Edits to an antibody Fv directed at a Caudoviricetes GIY-YIG domain-containing protein

Target sequence: MDSDSNAGVYVLRLEHGKWYVGYSADLAHRLDRHTRGGGAAGWTRTHKVLEVYAVVRGVGKDYEREATLSLMRQCGWENVRGAGWCCEYLAHPPKALRS

Starting Fv: VH: EVKLQESGAELVKPGASVKLSCKASGYTFTDKAMDWVKQRPGQGLEWIGNIYPRFGITNYNEKFKNKATLTVDTSSSTAYMQLSSLTSDDSAVYYCARADSKKSVTPYYYMAFWGQGTSVTVSS VL: DIVMTQSQKFMSTSVGDRVSITCKASQNVNDYVSWYQQKPGKSPKPLIYWASNRATGVPDRFTGSRSGTDFTLTISNVQSEDLADYFCEQDYLDPVTFGAGTKLELK

Predicted starting complex, target first:
């Protein structure tokens, strides 16, 4: 565990039952930017941020990917974005969900 | 009124496991993290970890990563902590606590509501 | 891990006094230190969150302050019900860590 880092993974609750999973090397700054309308392109513009639901410090992008897939399995892939799945529209479920 | 009701005292043998419960009421259970804290008599408080109930996202203090397992049952608004391979060092009072943030967009928290504590005694 | 040091294990006071309980963080934690009160046989109760903010229902005789990595809980006009253990806690970096506590006793 990297206790010296203000880095980690965060989960945003968005409007319309949507979710976003992100990673930042500076969590406080990134989260402040999301609340001011910044951050992930069309997804958080279309589905505004309601709150930061969860924070996991001292983890990296491998965790971000696995958390995104986990949320997709639980909430449906159409309702979750994060890691490499940041496009507002996905034509099919990510293949990684099939394991 | 927010209330956290913990399970009753446990007297257990070394090597066994125990599962403690913390039933929450007065708020939407899935909205807030639940933290677990250990207190041995005459000693300070040690943070064990937390769980975010909606997705089961957990954080563990490395010291407790192989000792404690945190789970939830969202249908009953109950958080659980299982302690495994018990030794006399595990004899303590265990608290559940709901972590709050002053504002929804900061990664910083404090333990705003505490359960009454569950005493675990490990003896031969 | 961030060590939170409460150098005073015991403090004796009298009703009506002003007492200050100190806590030092081993590194920068910004304002993210909270204070808890615990009476014998009871669970901890939040007093101050994030250095200086009073938790709901806490009397205004309890105040918190910060100077760098030094944090202070001050109790003005001590009452008999204030005789308890007091713990500081940081939530700036994982793992969350607590001070060892300061027991406030009546002289």
């Amino acid at each position: 565990m990297d206790s010296d880092s203000n880095a980690g993974v965060y989960v945003l609750r968005l409007e319309h039952g949507k979710w976003y999973v992100g990673y930042s090397a500076d969590l406080a700054h990134r989260l402040d930017r999301h609340t001011r309308g910044g951050g992930a392109a069309g997804w958080t513009r279309t589905h505004k941020v309601l709150e930061v639901y969860a924070v996991v410090r001292g983890v990296g992008k491998d965790y971000e990917r696995e958390a995104t897939l986990s949320l997709m399995r639980q909430c449906g892939w159409e309702n979750v974005r994060g890691a490499g799945w940041c496009c507002e529209y996905l034509a099919h479920p990510p293949k990684a969900l099939r394991s | 009124e927010v209330k956290l009701q913990e399970s009753g005292a446990e007297l257990v043998k070394p090597g066994a496991s125990v599962k403690l419960s913390c039933k929450a009421s007065g708020y939407t259970f899935t909205d807030k993290a639940m933290d677990w804290v250990k207190q041995r008599p005459g000693q300070g408080l040690e943070w064990i970890g937390n769980i975010y109930p909606r997705f089961g996202i957990t954080n563990y203090n490395e010291k407790f990563k192989n000792k404690a397992t945190l789970t939830v049952d969202t249908s009953s608004s109950t958080a659980y902590m299982q302690l495994s391979s018990l030794t006399s060092d595990d004899s303590a009072v265990y608290y559940c606590a709901r972590a709050d943030s002053k504002k929804s967009v900061t990664p910083y928290y404090y333990m705003a509501f505490w359960g009454q504590g569950t005493s675990v005694t490990v003896s031969s | 891990d961030i060590v939170m040091t409460q150098s005073q294990k015991f403090m004796s006071t009298s009703v009506g006094d002003r007492v200050s309980i100190t806590c030092k963080a081993s590194q920068n934690v910004n304002d993210y230190v909270s204070w808890y009160q615990q009476k014998p046989g009871k669970s901890p109760k939040p007093l101050i969150y994030w250095a200086s903010n009073r938790a709901t229902g806490v009397p205004d005789r309890f105040t918190g302050s910060r100077s760098g990595t030094d944090f202070t809980l001050t109790i003005s006009n001590v009452q008999s019900e204030d005789l308890a253990d007091y713990f500081c806690e940081q939530d700036y970096l994982d793992p969350v860590t607590f001070g060892a506590g300061t027991k406030l006793e009546l002289k």

The site spans the target's strand residues around V52 to R57, helix residues including L31, T35 and L71, and a loop near its N-terminus. Binder residues are marked HC (heavy chain) or LC (light chain) and numbered sequentially along each chain. Nothing here has been made or assayed: structures and outcomes alike are computed. Each mutant is compared with the running best, initially the starting Fv, and edits carry forward only where stated.

1. For the HC Y52V and P53L mutant, predicted binding deteriorates sharply. In CDR-H2, HC Y52 lies against target Y53 and A54 and hydrogen-bonds to the V55 backbone, while HC P53 only grazes the target. The mutant has no reliable pose. Losing the aromatic ring, the proline's restraint on the loop, or both could be responsible.

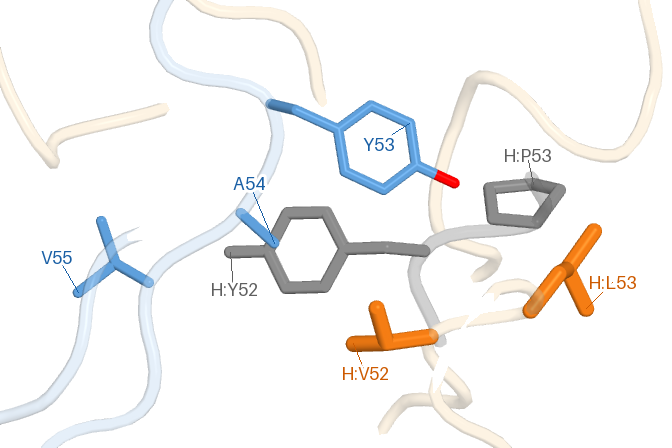
HC Y52V and P53L near target Y53, A54 and V55, with old side chains gray, new ones orange and target residues blue. Here and below, any dashes link polar atoms that lie close in one sampled model; some don't hold up in repeat predictions, and the text doesn't count them.

2. After HC D31Q and Y52F, the binder is predicted to bind more loosely. Neutral glutamine gives up the CDR-H1 salt bridge to target R13. Phenylalanine keeps the packing but has no hydroxyl to offer the target V55 backbone, and HC N59 also loses its bond there. New LC contacts with target R57 and N6 apparently do not compensate.

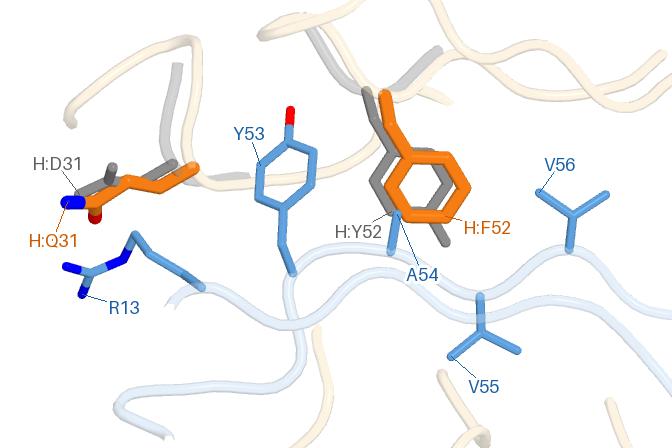
HC Y52F and D31Q with target R13 and Y53 to V56.

3. The predicted effect of HC N59G and S104D is to reduce binding. Glycine removes the amide that bonds to the target V55 backbone. In CDR-H3, the backbone pairing of HC 104 with target V52 also disappears. HC T58 gains a bond to target Y63, but the two lost links to the strand plausibly matter more.

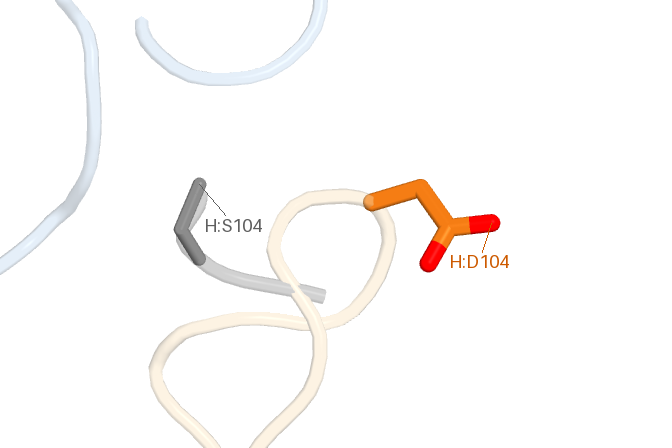
HC S104D, with the old binder laid onto the new pose and no target residue close enough to draw.

4. With HC D31S and LC D94N, modelled binding persists essentially unchanged. Serine abandons the salt bridge to target R13, and asparagine, in CDR-L3, replaces the one to target R57 with a hydrogen bond and packing. Neither charge pair seems essential, perhaps because water competes for such groups.

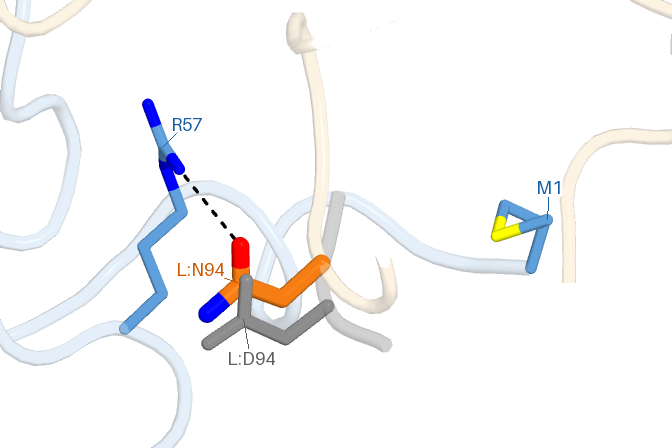
LC D94N with target M1 and R57.

5. After HC R54G and N59D, the binder is expected to bind far more loosely. HC R54 rests on target Y53 and bonds to it through the backbone, and HC N59 bonds to target V55. No dependable pose emerges. Glycine removes packing and may slacken the loop, while aspartate cannot donate a hydrogen bond as the amide can.

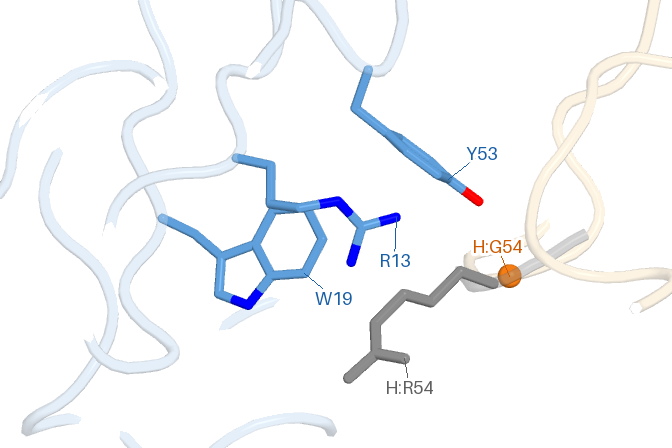
HC R54G with target R13, W19 and Y53.

6. HC Y52W with P53K is predicted to reduce binding greatly. Tryptophan retains the packing and the bond to target V55, and lysine makes a backbone bond to target Y53. Elsewhere, a few contacts form, while HC D31 loses target R13 and HC N59 loses target V55. These shifts hardly explain so large a drop, though a bulkier ring or the missing proline may strain CDR-H2.

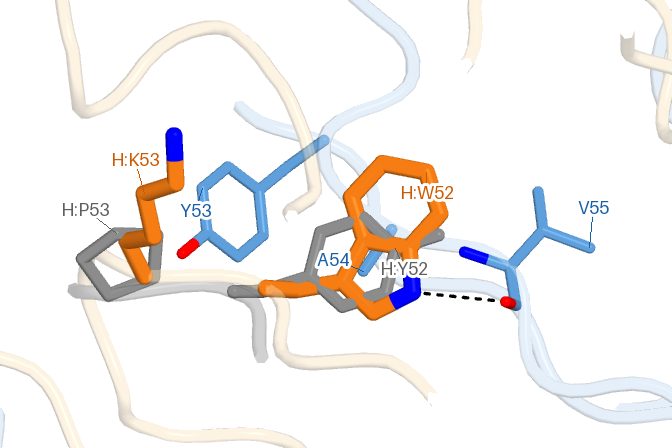
HC Y52W and P53K with target Y53, A54 and V55.

7. For HC V105E with LC D94G, computed binding stays about level. Glutamate keeps valine's contact with target T35 but not with V52, and glycine scarcely reaches target R57. Both positions appear tolerant, and the LC 94 salt bridge again looks dispensable.

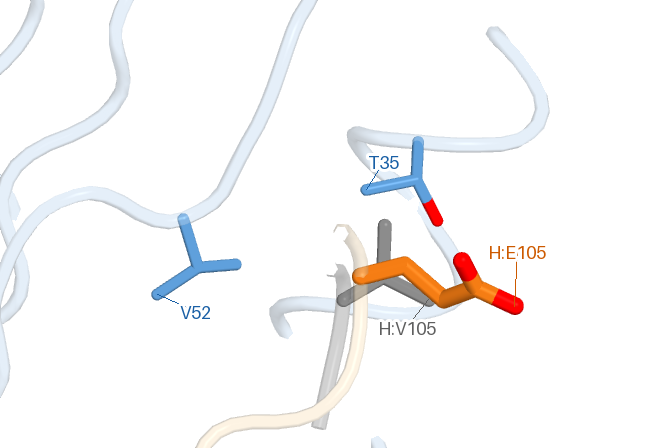
HC V105E with target T35 and V52.

8. After HC F55Y and LC L93M, the binder is predicted to bind much more loosely. HC F55 sits in a largely hydrophobic pocket formed by target W19, Y53, L71, Q74 and C75, and LC L93 leans on target D4 and N6. The mutant cannot be placed with confidence. An added hydroxyl may be hard to bury in that pocket, although the methionine could also contribute.

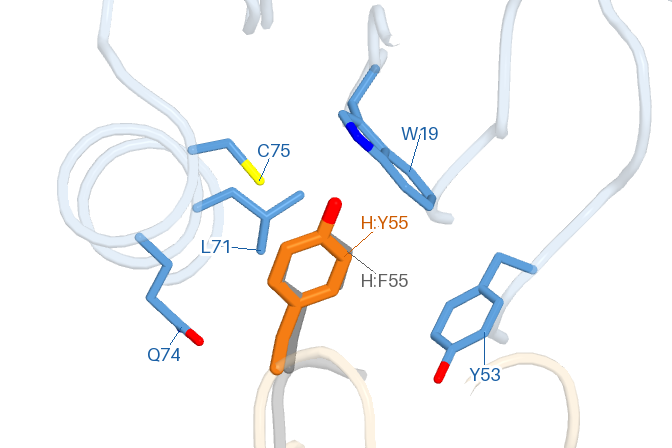
HC F55Y, laid onto the earlier design's pose, with target W19, Y53, L71, Q74 and C75.

9. The computed effect of HC Y52F and LC D94E is to reduce binding. Phenylalanine again packs without bonding to the target V55 backbone. Glutamate only packs against target R57, whose salt bridge passes to LC D91. Both Y52F mutants fare worse, which suggests that the hydroxyl is useful, though neither isolates it.

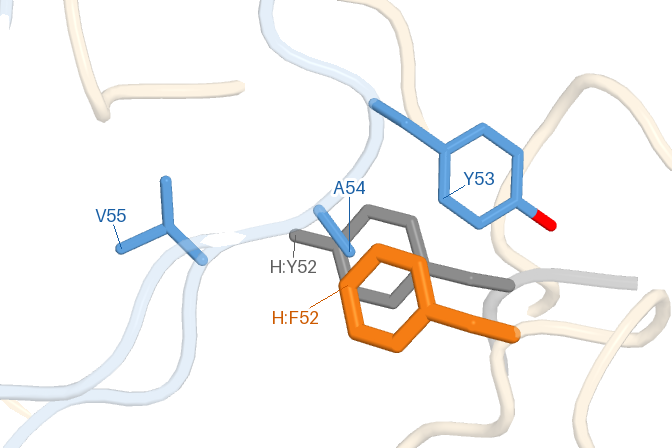
HC Y52F with target Y53, A54 and V55.

10. For HC Y52K with F55Q, modelled binding deteriorates severely. The rings that cover the target strand and fill the neighbouring pocket both give way to flexible polar side chains, and no convincing pose remains. Lysine and glutamine are presumably poor matches for these largely nonpolar surfaces.

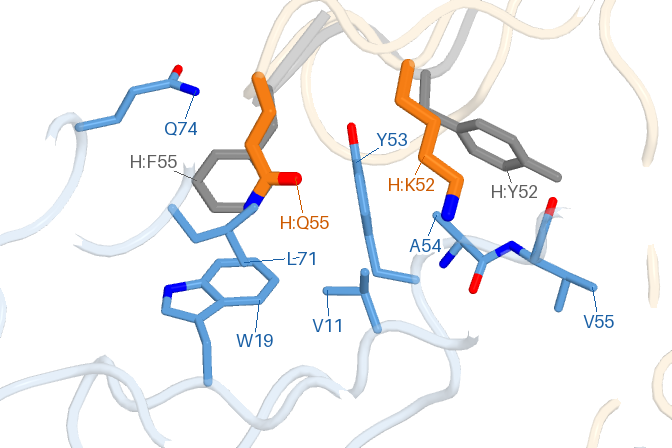
HC F55Q and Y52K, laid onto the earlier design's pose, with target V11, W19, Y53 to V55, L71 and Q74.

11. After LC Y92W and D94A, the binder is predicted to bind much as before. Tryptophan, like the tyrosine it replaces, merely brushes the target. Alanine packs on target R57 while LC D91 takes over the salt bridge, which may offset the lost charge.

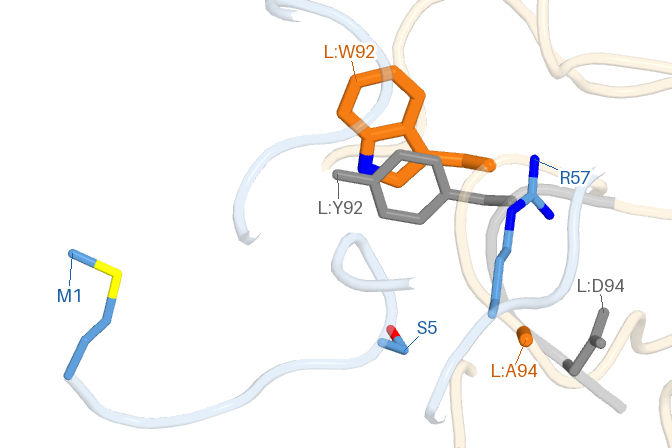
LC Y92W and D94A with target M1, S5 and R57.

12. HC F55I with LC D94E is expected to reduce binding greatly. Isoleucine reaches target L71 and Q74 but loses W19, Y53 and C75. Glutamate preserves the salt bridge to target R57, while HC D31 loses its own to R13. The underfilled pocket is the likeliest cause, suggesting that hydrophobicity without the ring's shape is insufficient.

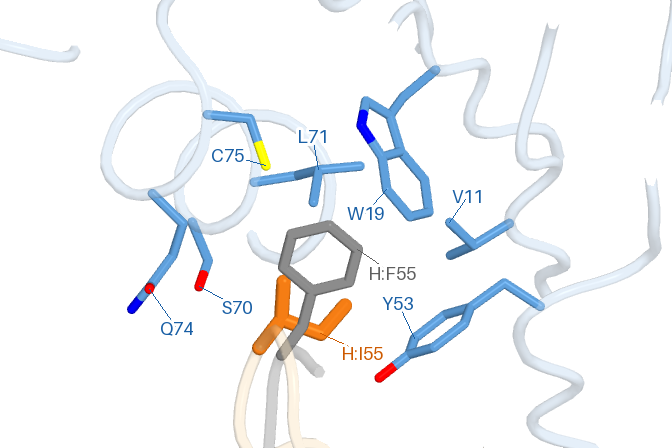
HC F55I with target V11, W19, Y53, S70, L71, Q74 and C75.

13. For HC S104P with V105L, predicted binding improves. Proline keeps the backbone bond to target V52 and may stiffen CDR-H3. The longer leucine stays on target T35 and trades V52 for V49 and E51. Either edit could supply the gain, and both pass into the new running best.

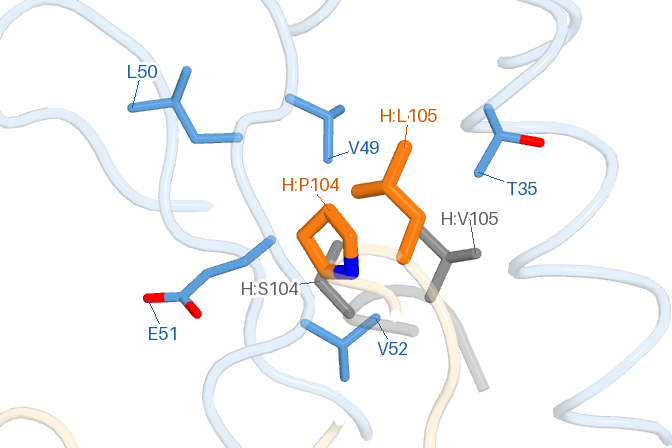
HC V105L and S104P with target T35 and V49 to V52.

14. After HC Y52I and R54Q, the binder is expected to bind far more loosely. In the running best, HC Y52 packs on target Y53 and A54, and HC R54 on target W19 and Y53. The mutant yields no trustworthy pose. The shorter replacements may cover this aromatic patch poorly.

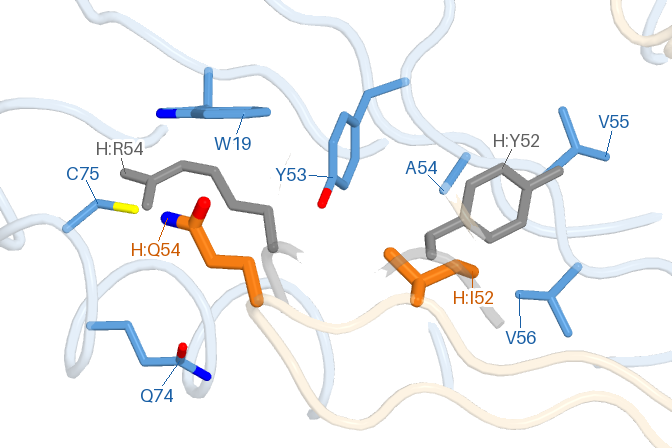
HC R54Q and Y52I with target W19, Y53 to V56, Q74 and C75.

15. The predicted effect of HC I57L and LC D94L is to improve binding. Where HC I57 only skims the target, leucine settles on target V56, although HC N59 stops packing there. LC L94 packs on target R57 without a salt bridge, and LC Y92 gains a backbone bond to that arginine. Better nonpolar fit at either position may explain the gain. Both edits join the running best.

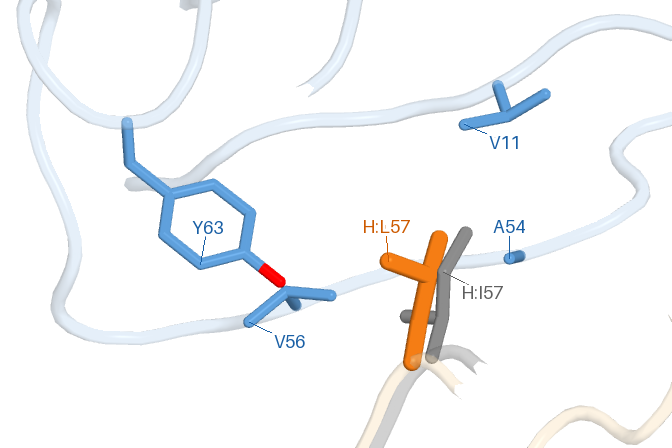
HC I57L with target V11, A54, V56 and Y63.

16. With HC D31S and T106S, computed binding remains much the same. The salt bridge to target R13 goes, as does the packing of HC R54 on target W19, while HC 106 is marginal with either side chain. As in mutant 4, the HC D31 charge seems expendable.

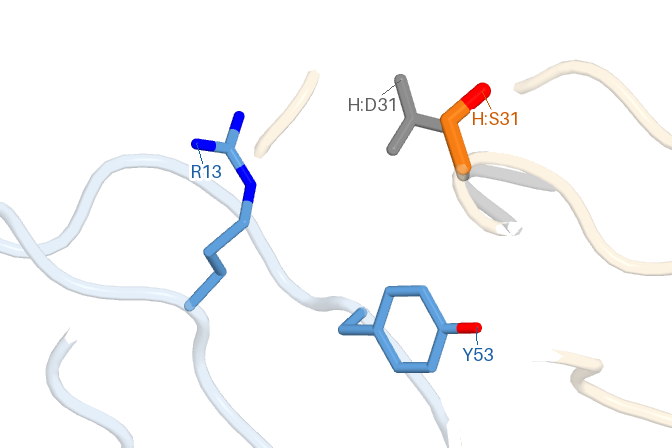
HC D31S with target R13 and Y53.

17. After HC L57I and Y108S, the binder is predicted to bind much more loosely. Isoleucine still packs on target V56, and serine loses the tyrosine's faint contact with target A28 and R57. HC Y109 gains a bond to target V52, but HC R54 moves near the like-charged target R13. The direct contacts explain little. Since earlier designs accommodate HC I57, the tyrosine may be needed to support CDR-H3.

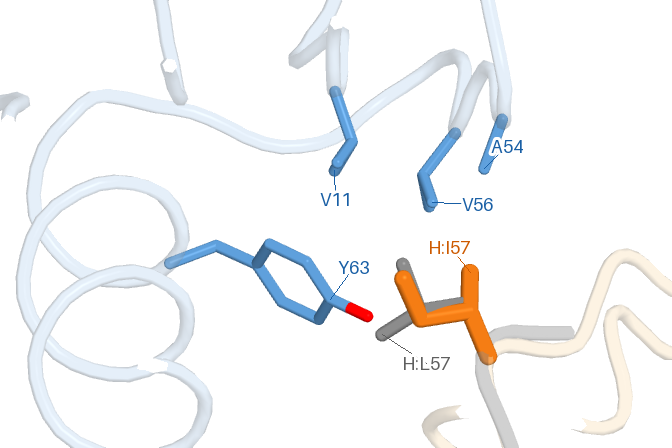
HC L57I with target V11, A54, V56 and Y63.

The best design overall is mutant 15, carrying HC I57L, S104P and V105L and LC D94L. It is predicted to bind better than the starting Fv, with moderate confidence in the modelled interface.

Final Fv: VH: EVKLQESGAELVKPGASVKLSCKASGYTFTDKAMDWVKQRPGQGLEWIGNIYPRFGLTNYNEKFKNKATLTVDTSSSTAYMQLSSLTSDDSAVYYCARADSKKPLTPYYYMAFWGQGTSVTVSS VL: DIVMTQSQKFMSTSVGDRVSITCKASQNVNDYVSWYQQKPGKSPKPLIYWASNRATGVPDRFTGSRSGTDFTLTISNVQSEDLADYFCEQDYLLPVTFGAGTKLELK

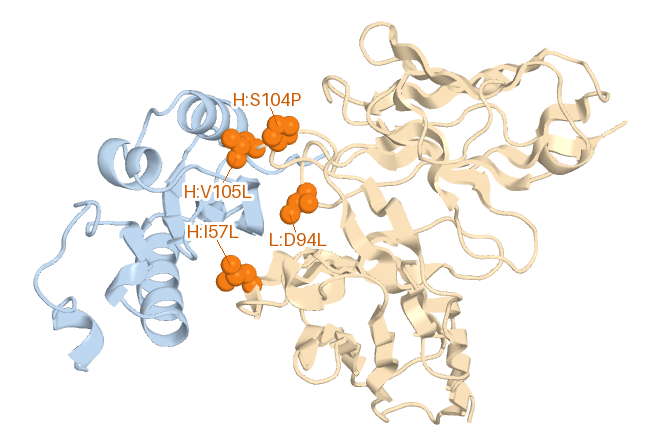
The final complex, with the target pale blue, the binder pale orange and side chains that differ from the start as orange spheres.

The predictions favor an interface built on CDR-H2: phenylalanine at HC 55 to fill the pocket by target W19 and L71, tyrosine at HC 52 and the N59 amide to engage the strand at V55, and arginine at HC 54 against target Y53. They also favor retaining HC P53, P107 (on target L31 and V55) and Y108. Gains accompany proline at HC 104 and leucines at HC 57, HC 105 and LC 94, while the salt bridges from HC 31 and LC 94 appear optional. Because edits come in pairs, these assignments are inferences. The changes to avoid are those that shrink, enlarge or alter the polarity of the rings at HC 52 and 55, or remove hydrogen bonds to the target strand's backbone.